Student: What surface does the binder cover on this DUF3515 family protein from Nocardioides?

The target is: MDRPQPRVRPVSLRARGVVASSLLPLALLAGCGGDAVEVDSPALADPSLSDAERATCTDFLDALPEDLAGLEPAEVDPADAPAKAWGDGLAVVCGVPEPEELAPAAECDIVAGVAWFVPPSQRDEGSDLIATAVETTPRVALVVPAEYRGQIAFDAFGELAEPVRTHLETTRRCS

The starting minibinder is: RRREINYPAAKEFMREFERFYDNGERHLLRDPFRDRFHFDDEDRRNIVDFALLFFGEKFKEVFDR

The predicted pose of the binder on its target:
Amino acid sequence: MDRPQPRVRPVSLRARGVVASSLLPLALLAGCGGDAVEVDSPALADPSLSDAERATCTDFLDALPEDLAGLEPAEVDPADAPAKAWGDGLAVVCGVPEPEELAPAAECDIVAGVAWFVPPSQRDEGSDLIATAVETTPRVALVVPAEYRGQIAFDAFGELAEPVRTHLETTRRCS
Amino acid sequence: RRREINYPAAKEFMREFERFYDNGERHLLRDPFRDRFHFDDEDRRNIVDFALLFFGEKFKEVFDR
Repeated sequence: MDRPQPRVRPVSLRARGVVASSLLPLALLAGCGGDAVEVDSPALADPSLSDAERATCTDFLDALPEDLAGLEPAEVDPADAPAKAWGDGLAVVCGVPEPEELAPAAECDIVAGVAWFVPPSQRDEGSDLIATAVETTPRVALVVPAEYRGQIAFDAFGELAEPVRTHLETTRRCS
Repeated sequence: RRREINYPAAKEFMREFERFYDNGERHLLRDPFRDRFHFDDEDRRNIVDFALLFFGEKFKEVFDR
């Protein structure tokens, strides 16, 4: 049932070819119901994740609320990714690599006991945001589309705090 | 560095900010922000810097940041 994943670049081709013309009777498919949230970028995948860390991610993700920040659950792509998504692209991804911009003197914001790193290049509120809980193993990312950077994102940081604290082991300190 | 965000206080401030902003009472945001929340200067800076991630355009409009 899966779409050709490796053809993400042709996805733009798909979007302009499929939807334009005869869609309504087919509604299939179509962009009407909301596409799955893609979480397979290299910034979100740690190839060195151990089996034990994957099991921890499963338990952590299962503890997340069904609705996050008032958004209803959405599907993720690939379906077996260690991630959950809500709405039109808010996502939590477990087992992510150390952020590229994390530096020895980095600052982290401690929100309800969880230390989040926000890349300096993404602090402008007009862009997408990937905040990473960098003190735990595995690390967790909160992926925030730009349109969700408001009360929704703020609430998500608060709602994630207990699952992170109770399911993920603190193994490092920011700086 | 680990910057502690007083999240309960920030949550109340963000809701008050949005309420006054949506009601067109932006002039009250400066006064309630300064007088209502008894943060020390570090807490205030940390909360404002964190809030800019979410309300930056509204904050800039009100606080000239």

Tutor: It covers the edge of a target strand around Cys108 and Ile110, a helix bearing Phe154 and Phe157, and nearby charged loops. Residues numbered above 100 here are the target's, and the rest are the binder's. All structures and binding effects are computed, not measured.

Student: Starting from that template, what does Ile5→Val + Leu53→Ile + Phe54→Ile do?

Tutor: It is predicted to strengthen binding and becomes the template. Val5 keeps the backbone hydrogen bond to target Ile110, with its packing shifted to Val111. Ile53 retains leucine's contacts. Ile54 loses Arg149 but still meets Gly150, Ala153, Phe154 and Phe157. Compact branched side chains may suit these surfaces, though their separate contributions are unknown.

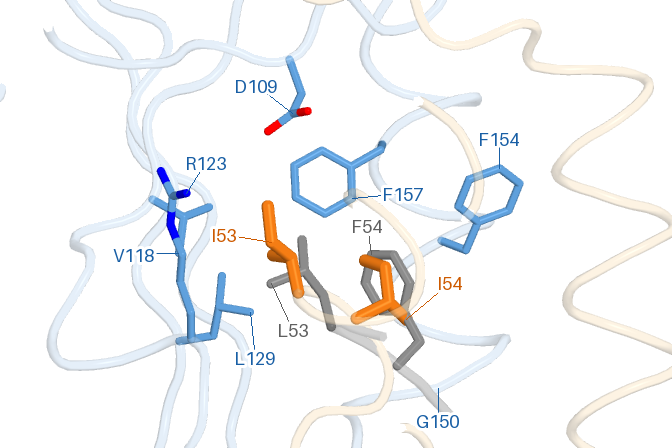
Phe54→Ile and Leu53→Ile near target Val118, Arg123, Phe154 and Phe157, with old side chains gray, new ones orange and target residues blue. Here and below, any dashes link polar atoms that lie close in one sampled model; the text counts only contacts that most of the models share.

Student: And Arg3→Leu + Ile53→His + Glu57→Gly?

Tutor: Predicted binding is reduced. Leu3 preserves the strand pairing but cannot form arginine's salt bridges to target Glu107 and Asp109. His53 gains a hydrogen bond to Asp109, and Gly57 a backbone one to Glu125, but these may not repay the lost charge pairing.

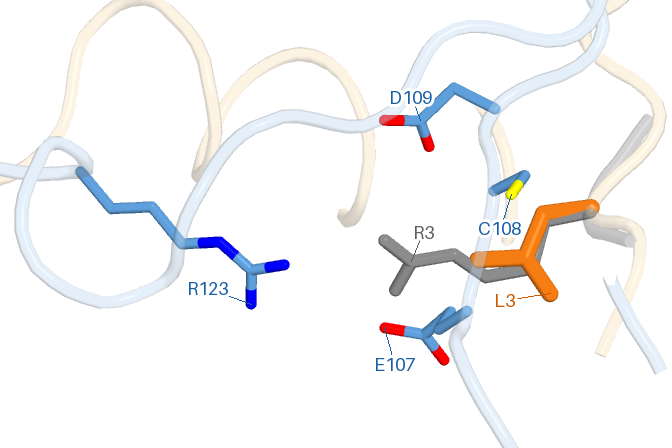
Arg3→Leu beside target Glu107, Cys108, Asp109 and Arg123.

Student: What about Ala10→Trp + Ile54→Trp?

Tutor: Predicted affinity falls sharply. Both tryptophans touch target Phe154, but position 54 loses Ala153, and binder Phe50 loses Val111 and Phe157. The large rings probably crowd this hydrophobic patch.

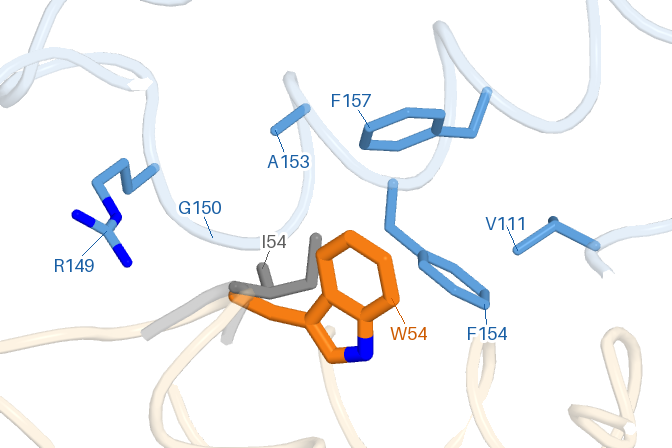
Ile54→Trp near target Gly150, Ala153, Phe154 and Phe157.

Student: How does Arg15→Lys + Phe50→Tyr fare?

Tutor: It is a much poorer predicted binder. Lys15 only grazes target Gln151, losing arginine's hydrogen bond. Tyr50 keeps phenylalanine's neighbours, so the contacts explain little there, although a hydroxyl could be costly to bury among Val111, Phe154 and Phe157.

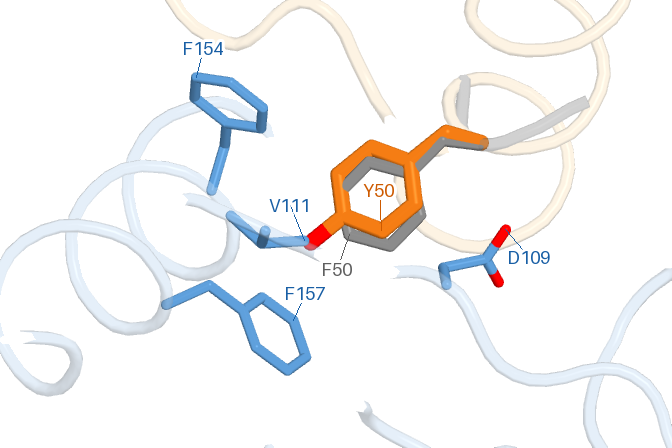
Phe50→Tyr among target Asp109, Val111, Phe154 and Phe157.

Student: And Tyr7→Asp + Phe50→Leu?

Tutor: Predicted binding is greatly reduced, and the binder's placement is too uncertain to describe new contacts. Both original rings lie against target Val111 and Phe154. A short acid and a smaller aliphatic side chain presumably cover that greasy surface poorly.

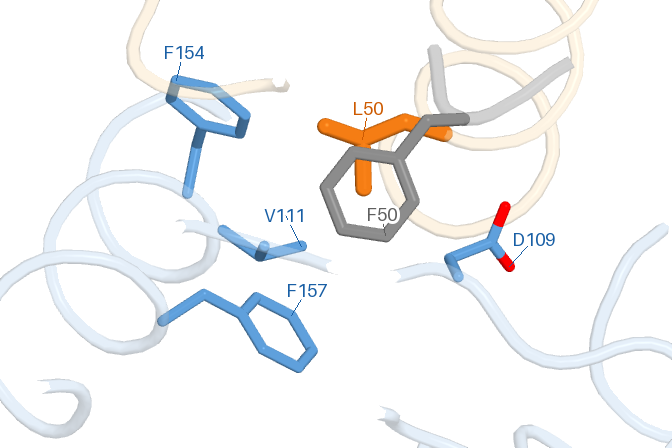
Phe50→Leu, laid onto the template's pose, near target Val111, Phe154 and Phe157.

Student: What happens with Arg2→His + Tyr7→Gln?

Tutor: The pair is predicted to weaken binding substantially. At target Glu135, arginine's salt bridge becomes a hydrogen bond from His2. Gln7 still touches Val111, but loses tyrosine's contacts with Phe154 and Gly158, including the hydrogen bond to Phe154's backbone. Either loss could matter.

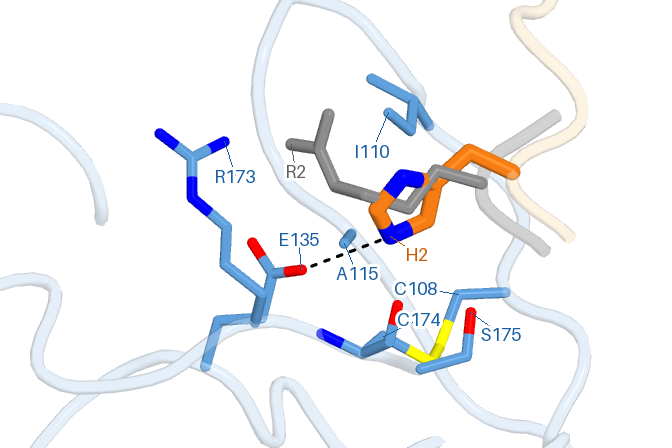
Arg2→His near target Ile110, Glu135, Arg173 and Cys174.

Student: How about Arg1→Met + Asp64→Gly?

Tutor: Predicted affinity rises, and both replacements enter the template. Met1 keeps the backbone pairing with target Ala106 and Cys108, which needs no arginine side chain, and makes a backbone hydrogen bond to Ser175. Position 64 has no lasting target contact either way. Elsewhere, binder Ile53 reaches Leu129 and Ile54 bonds to Gly150's backbone, so the benefit may be indirect.

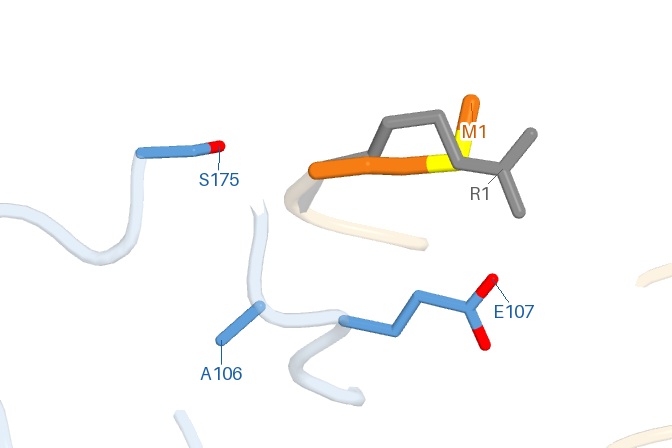
Arg1→Met beside target Ala106, Glu107 and Ser175.

Student: And Pro8→Glu + Phe20→Leu?

Tutor: This is a better predicted binder, so it becomes the template. Both positions lie in the binder's first helix without steady target contact, before or after. The interface doesn't explain the gain, though the helix itself might be better supported.

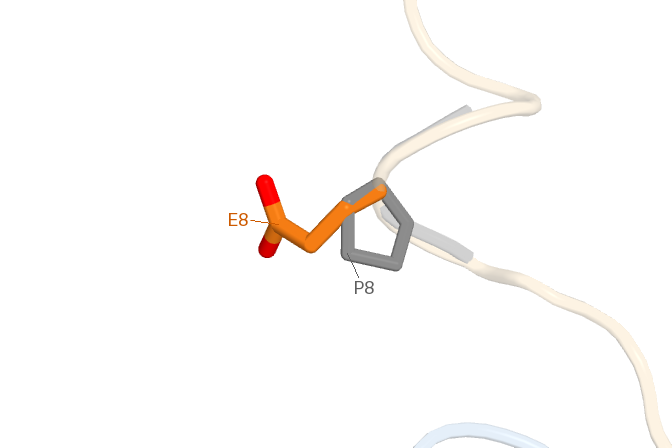
Pro8→Glu, with no target residue close enough to be drawn.

Student: What does Met14→Ala + Leu29→Ile do?

Tutor: Predicted binding is heavily reduced. Ala14 still touches target Phe154, but offers less nonpolar surface than methionine, and binder Lys11 loses its contact with that ring. Position 29 stays off the interface, though it could affect the fold.

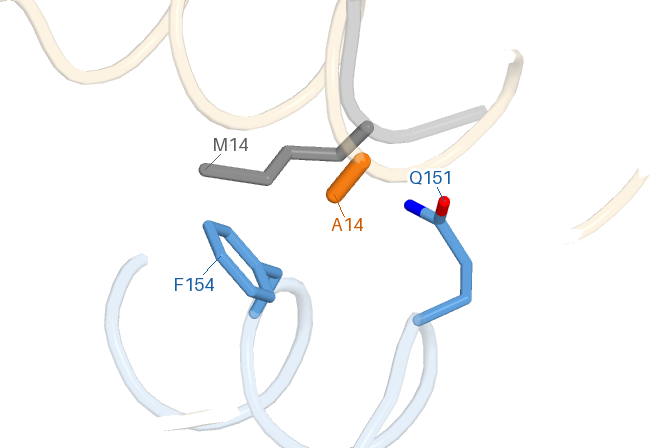
Met14→Ala near target Gln151 and Phe154.

Student: And Glu18→Asp + Leu52→Ser?

Tutor: Predicted affinity falls. The shorter Asp18 keeps the hydrogen bond to target Gln151's backbone and also touches Gly150. Ser52 loses leucine's contact with Asp124 and merely brushes Arg123. Binder Tyr7 and Arg15 also lose hydrogen bonds, which may contribute.

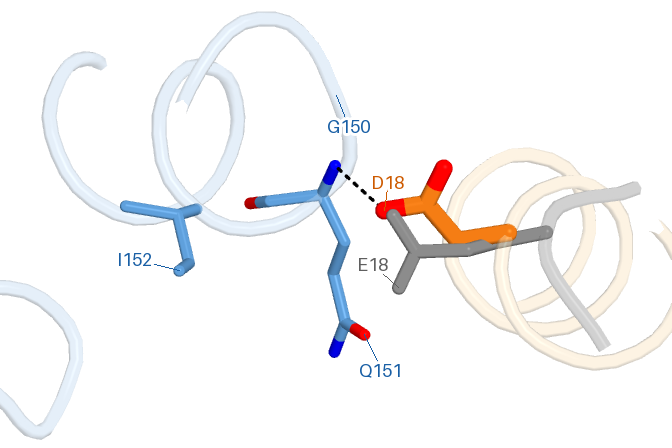
Glu18→Asp beside target Gly150, Gln151 and Ile152.

Student: What about Met14→Ala + Pro32→Val + Asp35→Glu?

Tutor: The result is a far poorer predicted binder. Positions 32 and 35, in the second helix, make no stable target contact in either form. Ala14 stays against target Phe154, but binder Tyr7 and Lys11 no longer pack there, suggesting a looser fit around the ring.

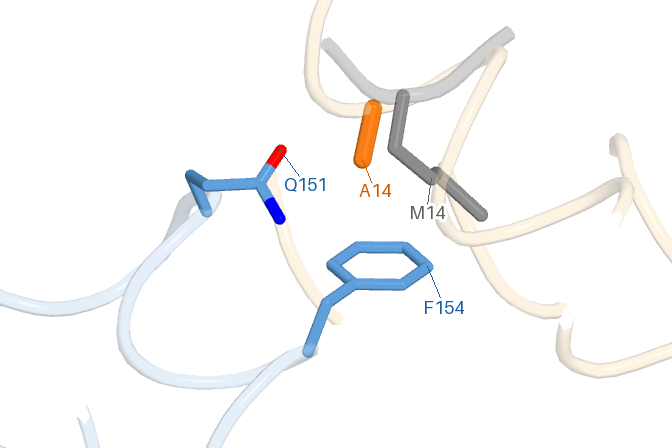
Met14→Ala with target Gln151 and Phe154.

Student: How does Lys11→Arg + Met14→Ala compare?

Tutor: It is predicted to weaken binding severely. Arg11 trades lysine's contact with target Phe154 for a salt bridge to Asp155, while Ala14 offers the ring only a methyl group. The new charge pair apparently cannot make up for the thinner packing.

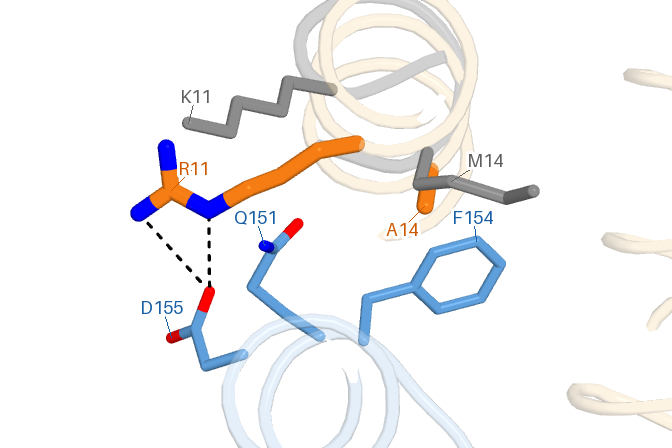
Lys11→Arg and Met14→Ala near target Gln151, Phe154 and Asp155, with the old binder laid onto the new pose.

Student: And Met14→Ala + Glu18→Asp?

Tutor: Predicted affinity drops steeply. Ala14 still meets target Phe154 and Asp18 still bonds to Gln151. However, binder Lys11 loses Phe154 and Arg3 loses its salt bridge to Glu107, so the shorter side chains may shift how the binder sits.

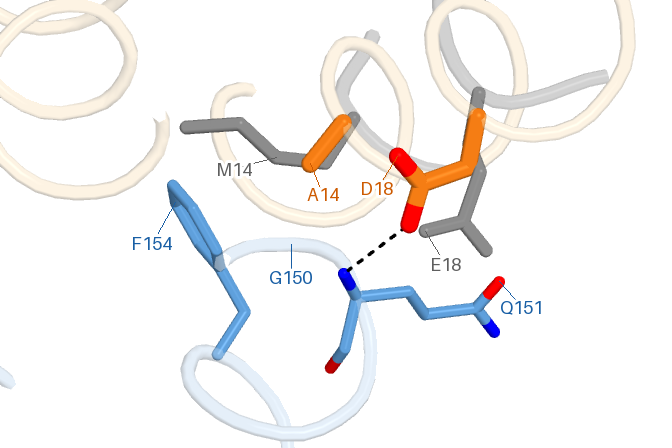
Met14→Ala and Glu18→Asp near target Gly150, Gln151 and Phe154.

Student: What about Met14→Ala + Glu18→Asp + Leu52→Ser?

Tutor: Predicted binding is reduced against the template, though less than with the preceding pair. Ala14 and Asp18 keep their target partners, while Ser52 loses Asp124. Serine seems to soften the loss in this background, for reasons the contacts don't reveal. This candidate also falls in the same broad range as Glu18→Asp + Leu52→Ser, so Ala14 need not always carry a large cost.

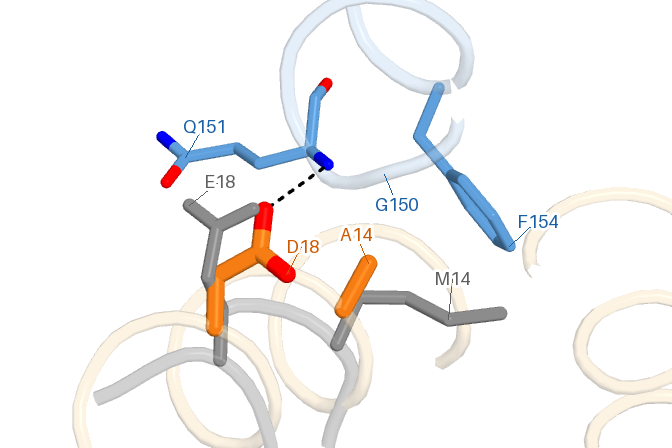
Met14→Ala and Glu18→Asp beside target Gly150, Gln151 and Phe154.

Student: And Lys11→Arg + Arg26→Pro?

Tutor: This is a much poorer predicted binder. Arg11 keeps the contact with target Phe154 and adds the Asp155 salt bridge, but binder Tyr7 loses its hydrogen bond. Position 26 is off the interface, yet a proline there could distort the second helix.

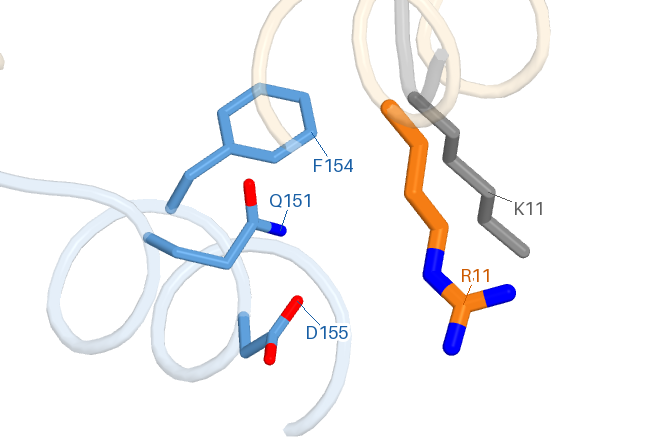
Lys11→Arg near target Gln151, Phe154 and Asp155.

Student: What does Val5→Phe + Ile54→Leu do?

Tutor: Predicted affinity falls a long way. Phe5 reaches target Phe154 but loses the backbone hydrogen bond to Ile110. Leu54 loses Ala153, Phe157 and the backbone bond to Gly150. Both are still hydrophobic, so shape is the likely problem.

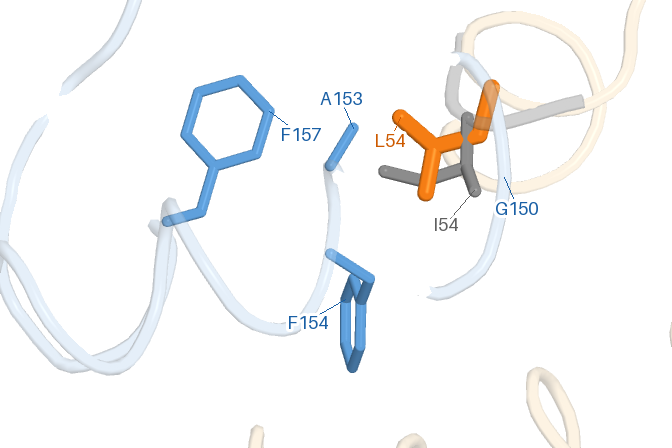
Ile54→Leu near target Gly150, Ala153, Phe154 and Phe157.

Student: Which design is best overall?

Tutor: The template carrying Arg1→Met + Ile5→Val + Pro8→Glu + Phe20→Leu + Leu53→Ile + Phe54→Ile + Asp64→Gly. It is a far better predicted binder than the starting design, with a confidently modelled interface.

Its sequence is: MRREVNYEAAKEFMREFERLYDNGERHLLRDPFRDRFHFDDEDRRNIVDFALIIFGEKFKEVFGR

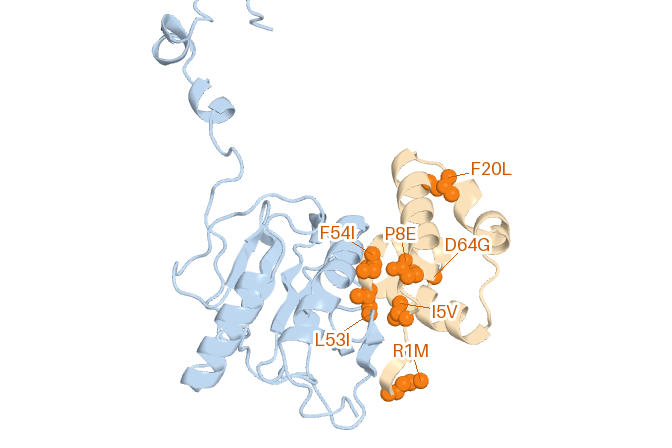
The whole final complex, with the target pale blue, the binder pale orange and side chains that differ from the start as orange spheres.

Student: So what does this target want from a binder?

Tutor: The predictions favor a binder strand whose backbone pairs with target Ala106, Cys108 and Ile110, with Arg2 and Arg3 meeting the acids Glu135, Glu107 and Asp109. They favor a close hydrophobic fit around target Phe154: aromatic Tyr7 and Phe50, small Ala10, long Lys11 and Met14, and branched Ile54, flanked by Val5 and Ile53. At the rim, the best design has Arg15 and Glu18 hydrogen bonding to target Gln151, and Lys60 pairing with Asp124 and Glu125.

They disfavor candidates that add bulky rings at binder positions 5, 10 or 54, alter the rings at 7 or 50, shorten Met14, or remove the arginines at 2 and 3. A new salt bridge to target Asp155 is no guarantee of a predicted gain. Because the replacements come in groups, these preferences are inferences from combinations.